# Fitting a helical minibinder to a SnoaL-like protein

How can a small binder cover greasy patches without stranding the polar groups between them? That is the problem posed by this site on a SnoaL-like protein from Promicromonospora, where leucines, valines and a tryptophan lie among acidic side chains and glycine-rich loop backbone.

The target sequence is: MHAGGTVQVRAESAVRVAVVELLAARVAGASPGELAPRFGAGVDLGLAGVGLLGEALAVEHIDLDTIRAEGDRAVATGTGRARVRATGVALVGEFALDVAVGPDGLINRYDVLEDRWTAAGPE

The starting minibinder, 84 residues long, is: PSRRERRKARNRKVGKALLDEIEKAARKALEKYGGRLDPEIMAEFREKFREMQEATRRGAPIPEINRRSNRLARILKEAARRAQ

Folding the sequences together gives this model.
């Protein structure tokens, strides 16, 4: 009986791990090209990478608040800070991501469900 | 310049940076998929792109500019997905 629960937890853990590692790599400065190996062959990161994963932003900090996983899919919510590279403008805000992984553990769905980003601090 | 004027100038710079990124993504989609991109979806993309350009020129609040950019990215992803 514990083996069955362990298998279910590992499946949910796979998508949780994928989300955590993706965002950690992004905060560590990974470019879209460096993030690409985390995605399945059919996912065009160049089209998916606008915003949080895109080249316009340098993501400086992310706090994940929740990851609600069911099977191979999760909704992750959190707060973060990023800086627009071309302008130096800092952004802060909340986000929600819809992420799924395939059998190989690679991300095959990445959607921004919402965000409420605004400029950080006085200017 | 006033506080309002500084805020709008900042917002325009942010909007322009995001528009440049979206335009690069659209060019990649056109290069990769070409005529397989659904014309109705691409017409919606162009309309919303124009709307974001106008919001940017106005110096619209960052939350609006960000929502508009995410919408454009989603439209483009859908066009690409259906072209596969």

The binder meets the site with helices 1 and 3. Each trial applies two mutations to the running best, which is initially this starting design. All structures and outcomes here are computed predictions, and none has been tested in the lab. Residues belong to the binder unless identified as the target's.

## Along the two contact helices

What do R10->E/A17->I do on helix 1? The variant ranks far worse. R10 originally rests against target V89 and A119, while A17 grazes target A56, V84 and A86. The variant cannot be placed reliably, so the charge reversal, the added bulk or both could be responsible.

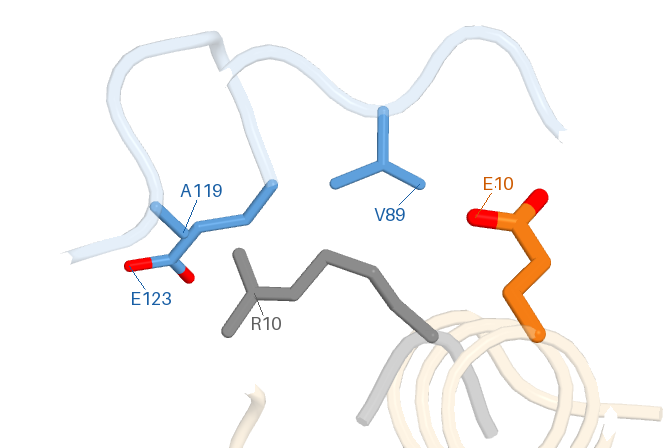
R10->E near target V89, A119 and E123, with the old side chain gray, the new one orange and target residues blue. Dashes in these pictures mark polar contacts in a single prediction; the discussion ignores those that don't recur across predictions.

How about K13->L/N70->D, one on each helix? The pair is predicted to be very harmful. Beforehand, K13 leans on target T87 and N70 hydrogen-bonds to target D115; afterward, no dependable pose emerges. An aspartate facing another aspartate could be repelled, though the leucine may share the blame.

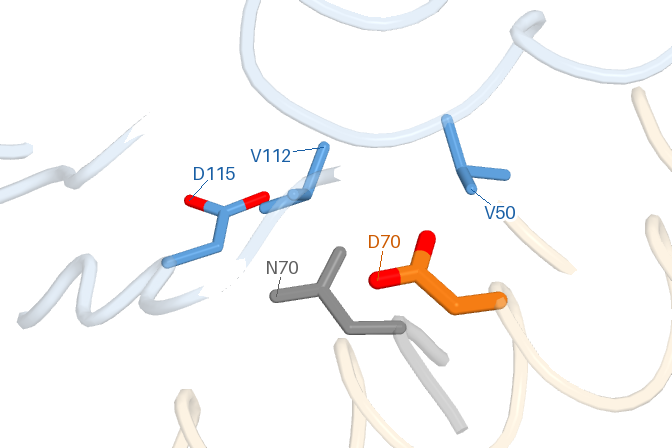
N70->D with target V50, V112 and D115.

What happens with the smaller side chains of A17->G/R74->S? They give a much poorer predicted binder. S74 loses the arginine's hydrogen bond from helix 3 to the backbone of target V112, and G17 only brushes target A56. Serine is probably too short to reach, and glycine may also loosen helix 1.

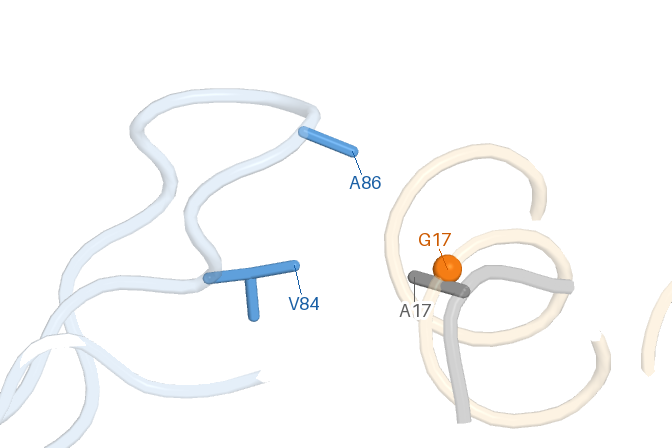
A17->G with target V84 and A86.

How do I62->L/P63->M fare at the start of helix 3? They underperform badly in silico. Both original residues sit against target T118. L62 shifts to target A119, and M63 merely skims target W117 and T118. Y33 gains a hydrogen bond to target D44, apparently too little to offset the altered fit.

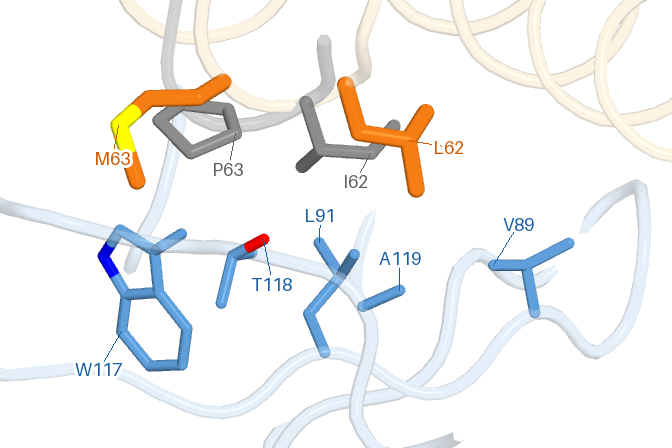
I62->L/P63->M with target V89, L91, W117, T118 and A119.

What follows from trimming helix 1 with L18->A/I22->V? The mutations are predicted to destabilize the complex severely. L18 and I22 make only glancing contact with target A56 and V50, respectively, yet the variant has no reliable pose. Those contacts hardly explain the result; the larger side chains may support the binder's own fold.

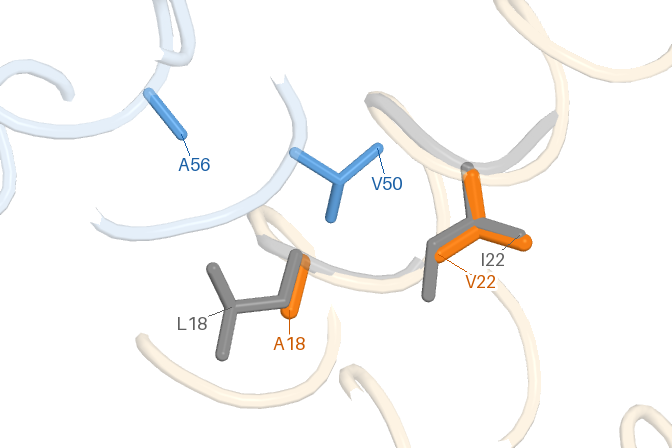
L18->A/I22->V overlaid on the earlier pose, with target V50 and A56.

## The target's aspartates and their nonpolar neighbors

Do K32->R/N66->K change the ranking? It stays about the same, and neither is kept. R32 preserves the salt bridge to target D44, to which Y33 adds a hydrogen bond. On helix 3, K66 replaces a hydrogen bond to target D115 with a salt bridge and remains against target W117. The extra charge pairing brings no evident benefit.

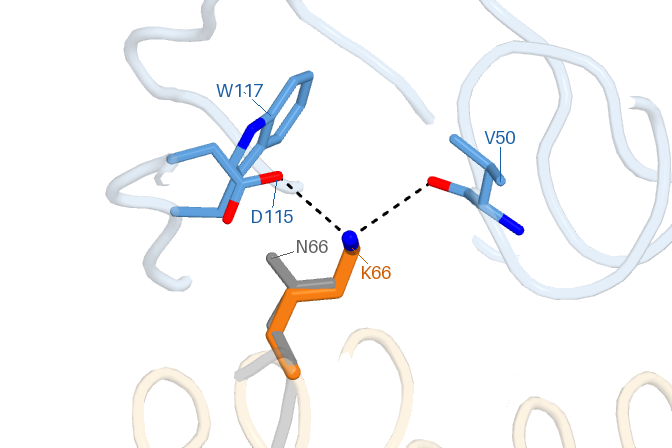
N66->K with target V50, D115 and W117.

What about L76->R/K77->E, late in helix 3? This variant ranks far worse. Both original residues contact target L47, and K77 also forms a salt bridge with target D111 and a hydrogen bond to the backbone of target Y110. The new arrangement is uncertain, but glutamate could repel that aspartate, while arginine brings charge to a greasy contact.

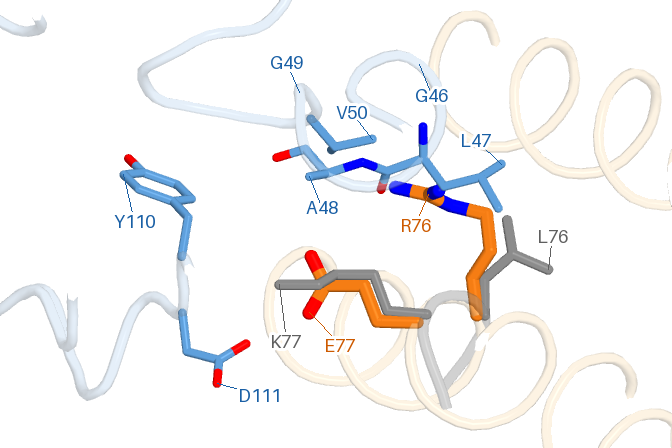
L76->R/K77->E overlaid on the earlier pose, with target residues including L47, Y110 and D111.

How does helix 1 respond to A17->M/A25->W? Together they are predicted to be highly harmful. Both alanines lightly touch the target, A25 at target G46, L47 and V50. Larger side chains might hold the helix away, although there is no trustworthy pose to confirm it.

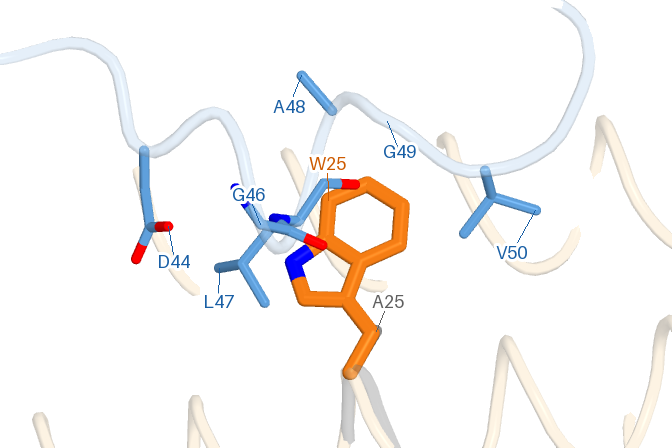
A25->W overlaid on the earlier pose, with target residues including G46, L47 and V50.

Where do K24->R/N66->F land? The variant outperforms the start in silico and becomes the running best. F66 gives up the hydrogen bond to target D115 and nestles against target L57, L91 and W117, a nonpolar patch well suited to an aromatic ring. Position 24 on helix 1 makes no lasting contact before or after, and K13 leaves target T87. The contacts suggest a role for F66, but neither mutation is tested alone.

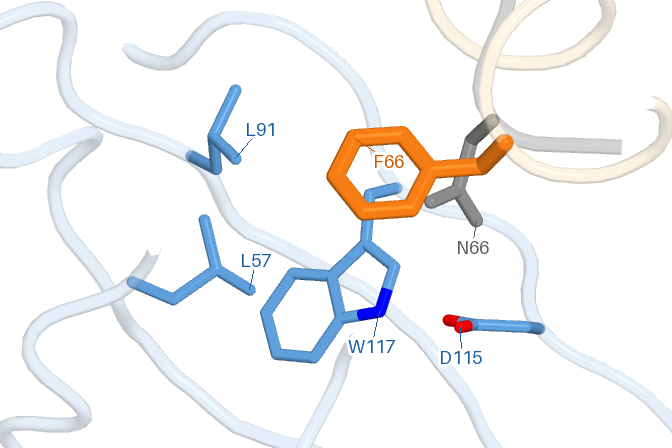
N66->F with target L57, L91, D115 and W117.

## The beginnings of helices 1 and 3

What is the effect of R7->E/A9->E? They are predicted to be harmless, with no gain to carry forward. E7 loses the arginine's contact with target E123, and position 9 has no steady partner either way. This end of helix 1 seems tolerant of charge changes.

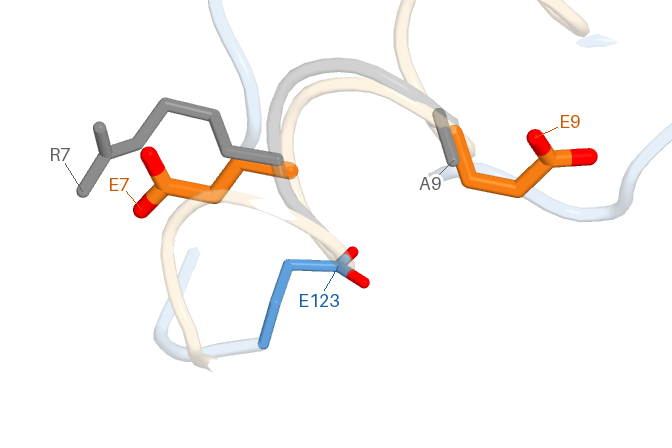
R7->E/A9->E with target E123.

And I62->W/N70->V on helix 3? The result is a far poorer predicted binder. In the running best, I62 fits against target L91 and W117, while N70 hydrogen-bonds to target D115. No convincing pose remains. Tryptophan may be too bulky, and valine's side chain cannot make that hydrogen bond.

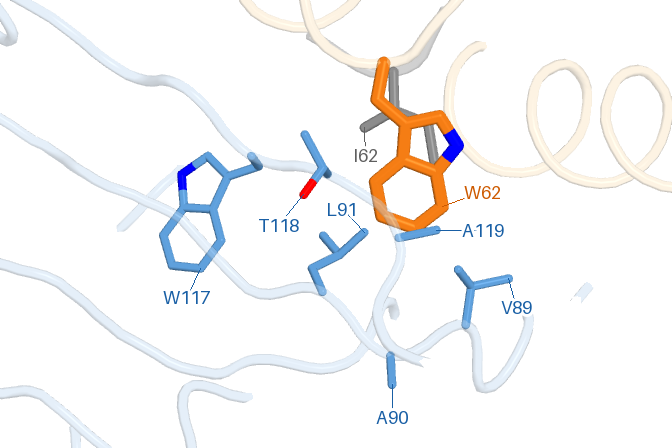
I62->W overlaid on the earlier pose, with target residues including L91, W117 and T118.

## The target's glycine-rich stretch

What comes of K28->Y/S69->F? They are predicted to stabilize the complex, and both join the running best. On helix 1, Y28 replaces an unengaged lysine, hydrogen-bonding to target D44 and lying against target G46 and L47. On helix 3, F69 covers target V50 and G51, where serine only grazed the valine. Glycines leave backbone accessible, which plausibly suits both flat rings, though their contributions cannot be separated.

Other contacts shift too. E21 and R24 gain hydrogen bonds to target backbone and K13 returns to target T87, while N70 loses a hydrogen bond to target D115, and A73 and L76 lose nonpolar contacts.

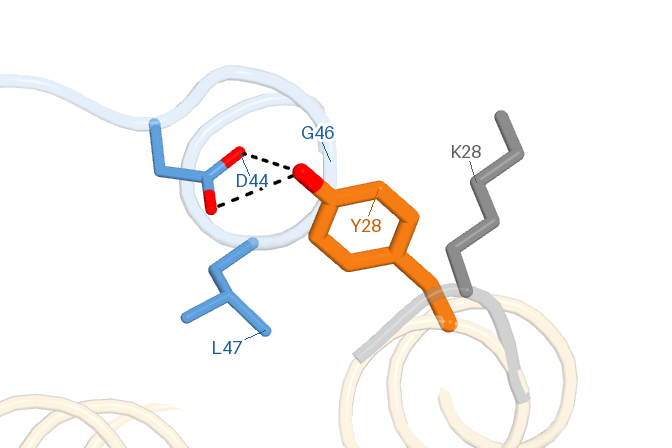
K28->Y with target D44, G46 and L47.

How do E21->L/Y33->M on helix 1 compare? They rank worse and are dropped. E21 hydrogen-bonds to the backbone of target G51, E55 and A56, whereas leucine can only rest against the last two. R24 also exchanges its backbone bonds for a salt bridge with target E55. Position 33 makes only faint contact either way, so the lost polar network is a likely explanation.

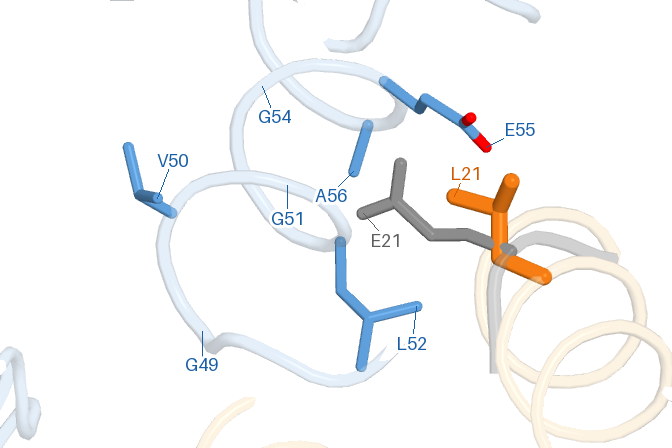
E21->L with target residues including V50, G51, E55 and A56.

## The rim and the surface facing position 17

Do R7->Y/P63->I make a difference? The variant ranks about level, leaving the running best in place. Y7 has a lighter contact with target E123 than arginine does, and position 63 moves from target T118 to target R116. Proline itself seems dispensable here.

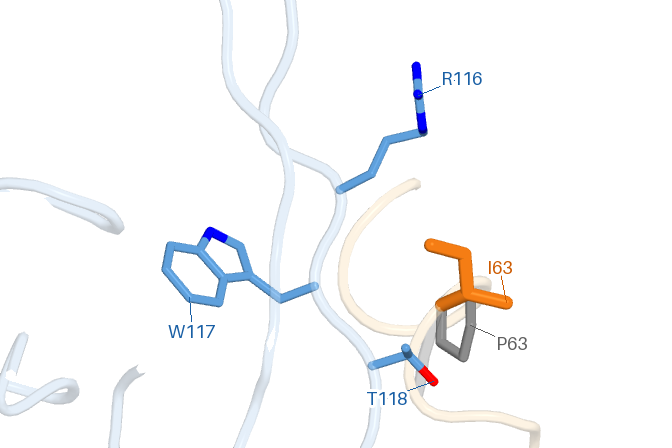
P63->I with target R116, W117 and T118.

What if the pair is R7->Y/A17->F? It underperforms by a wide margin in silico. Y7 has no steady contact, F17 presses against target A86 and T87, and I62 loses target A119. Since Y7 is tolerated in the previous trial, suspicion falls on the phenylalanine, which may be too large for the space alanine occupies.

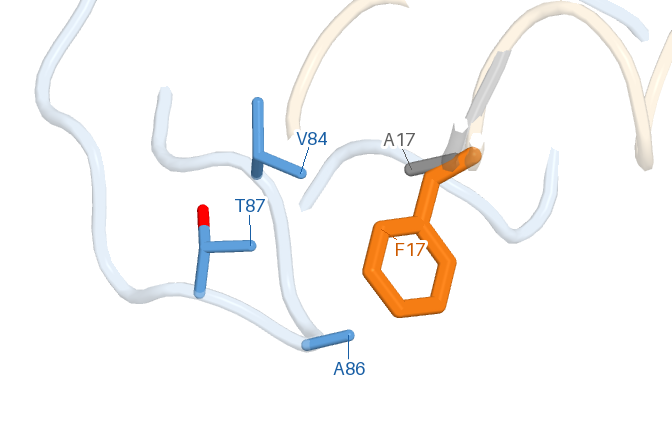
A17->F with target V84, A86 and T87.

How does the complex take R3->Y/P63->R? The mutations are predicted to be harmless, but are not adopted. Position 3 just brushes target E123 in either form. R63 keeps the contact with target T118 despite approaching the like charge of target R116, perhaps because water screens the pair.

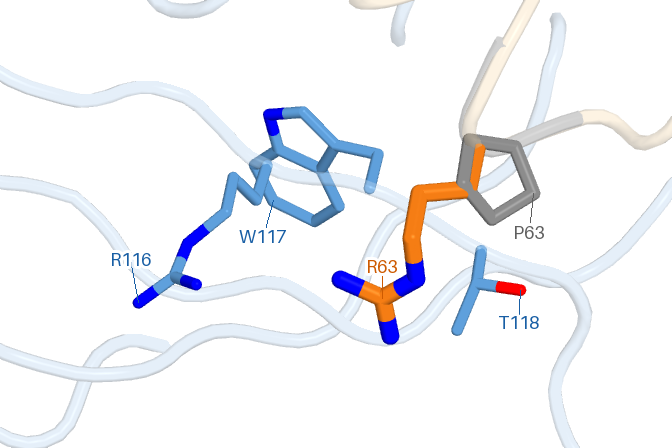
P63->R with target R116, W117 and T118.

What about replacing two arginines through R3->E/R7->I? The ranking hardly moves, and the running best stands. Both arginines reach target E123, R3 only faintly, and neither replacement holds a target contact. That acidic partner again appears to contribute little.

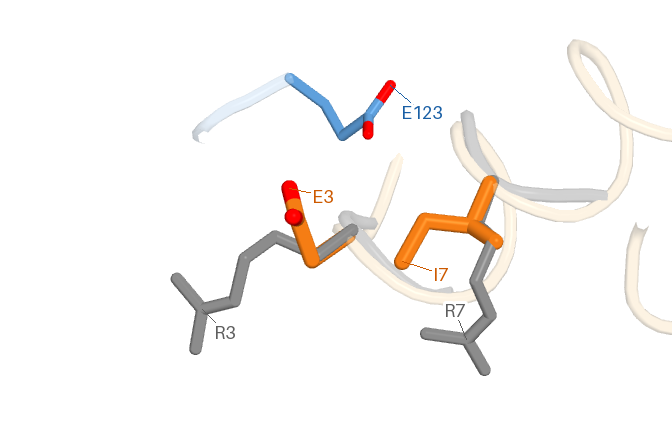
R3->E/R7->I with target E123.

Where do K8->Q/A17->V leave the design? It is about as good a predicted binder as before, and neither mutation is kept. Position 8 stays unengaged. V17 contacts target A56 and V84 more fully than alanine does, while K13 loses target T87 and E21 loses target G54. A modest increase in size seems to fit without paying off.

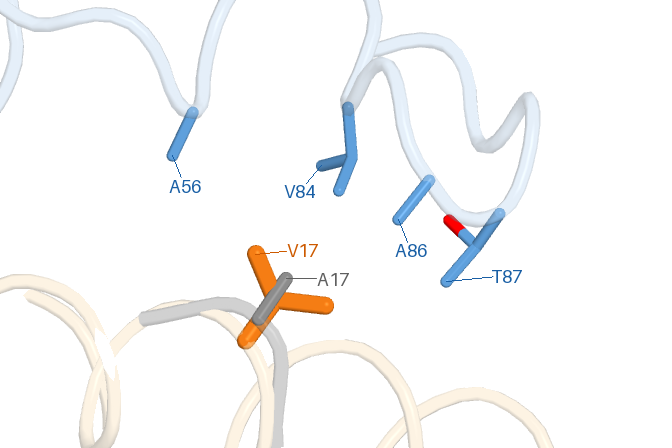
A17->V with target A56, V84, A86 and T87.

How do A17->F/R24->W perform? They are predicted to destabilize the complex greatly. F17 lies against target A56, V84 and A86, but E21 slips off target V50 and G54. W24 also forfeits the arginine's hydrogen bonds to the backbone of target G46 and G49. Crowding at position 17, the lost bonds or both could account for the drop.

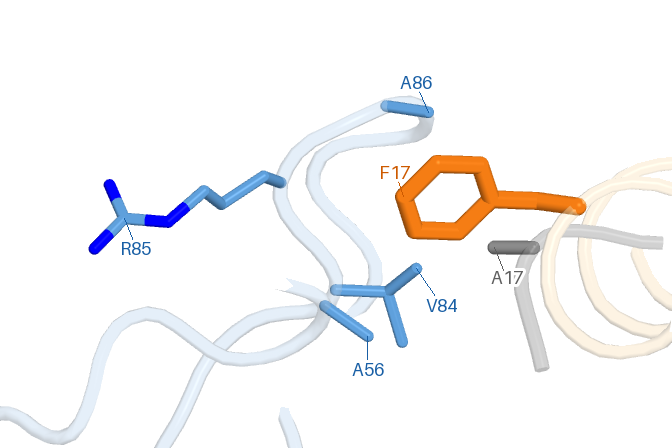
A17->F with target A56, V84, R85 and A86.

## What this surface wants from a binder

The best design overall carries K24->R/K28->Y/N66->F/S69->F. It ranks far better than the start, and its interface is predicted with confidence.

Its sequence is: PSRRERRKARNRKVGKALLDEIERAARYALEKYGGRLDPEIMAEFREKFREMQEATRRGAPIPEIFRRFNRLARILKEAARRAQ

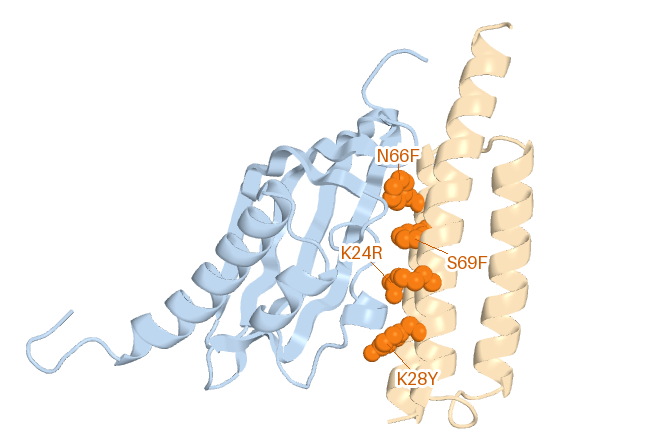
The whole final complex, with the target pale blue, the binder pale orange and side chains that differ from the start as orange spheres.

The predictions favor aromatic rings in three places: F66 on target L57, L91 and W117, F69 over target V50 and G51, and Y28 beside target G46 and L47 with a hydrogen bond to target D44. Around these rings they favor polar side chains that can reach target backbone, namely E21 and R24 along the glycine-rich stretch, N70 at target D115 and K77 at target Y110. Positive charges at positions 32 and 77 complement target D44 and D111.

Because the mutations come in pairs, advice on any one position is an inference. The predictions favor alanine or valine at position 17, and retaining R10, L18, I22, A25, I62, R74 and L76, while positions 3, 7, 8 and 9 allow variety. They argue against bulky rings at positions 17, 25 and 62, acids facing the target's aspartates, and greasy replacements for side chains that hydrogen-bond to its backbone.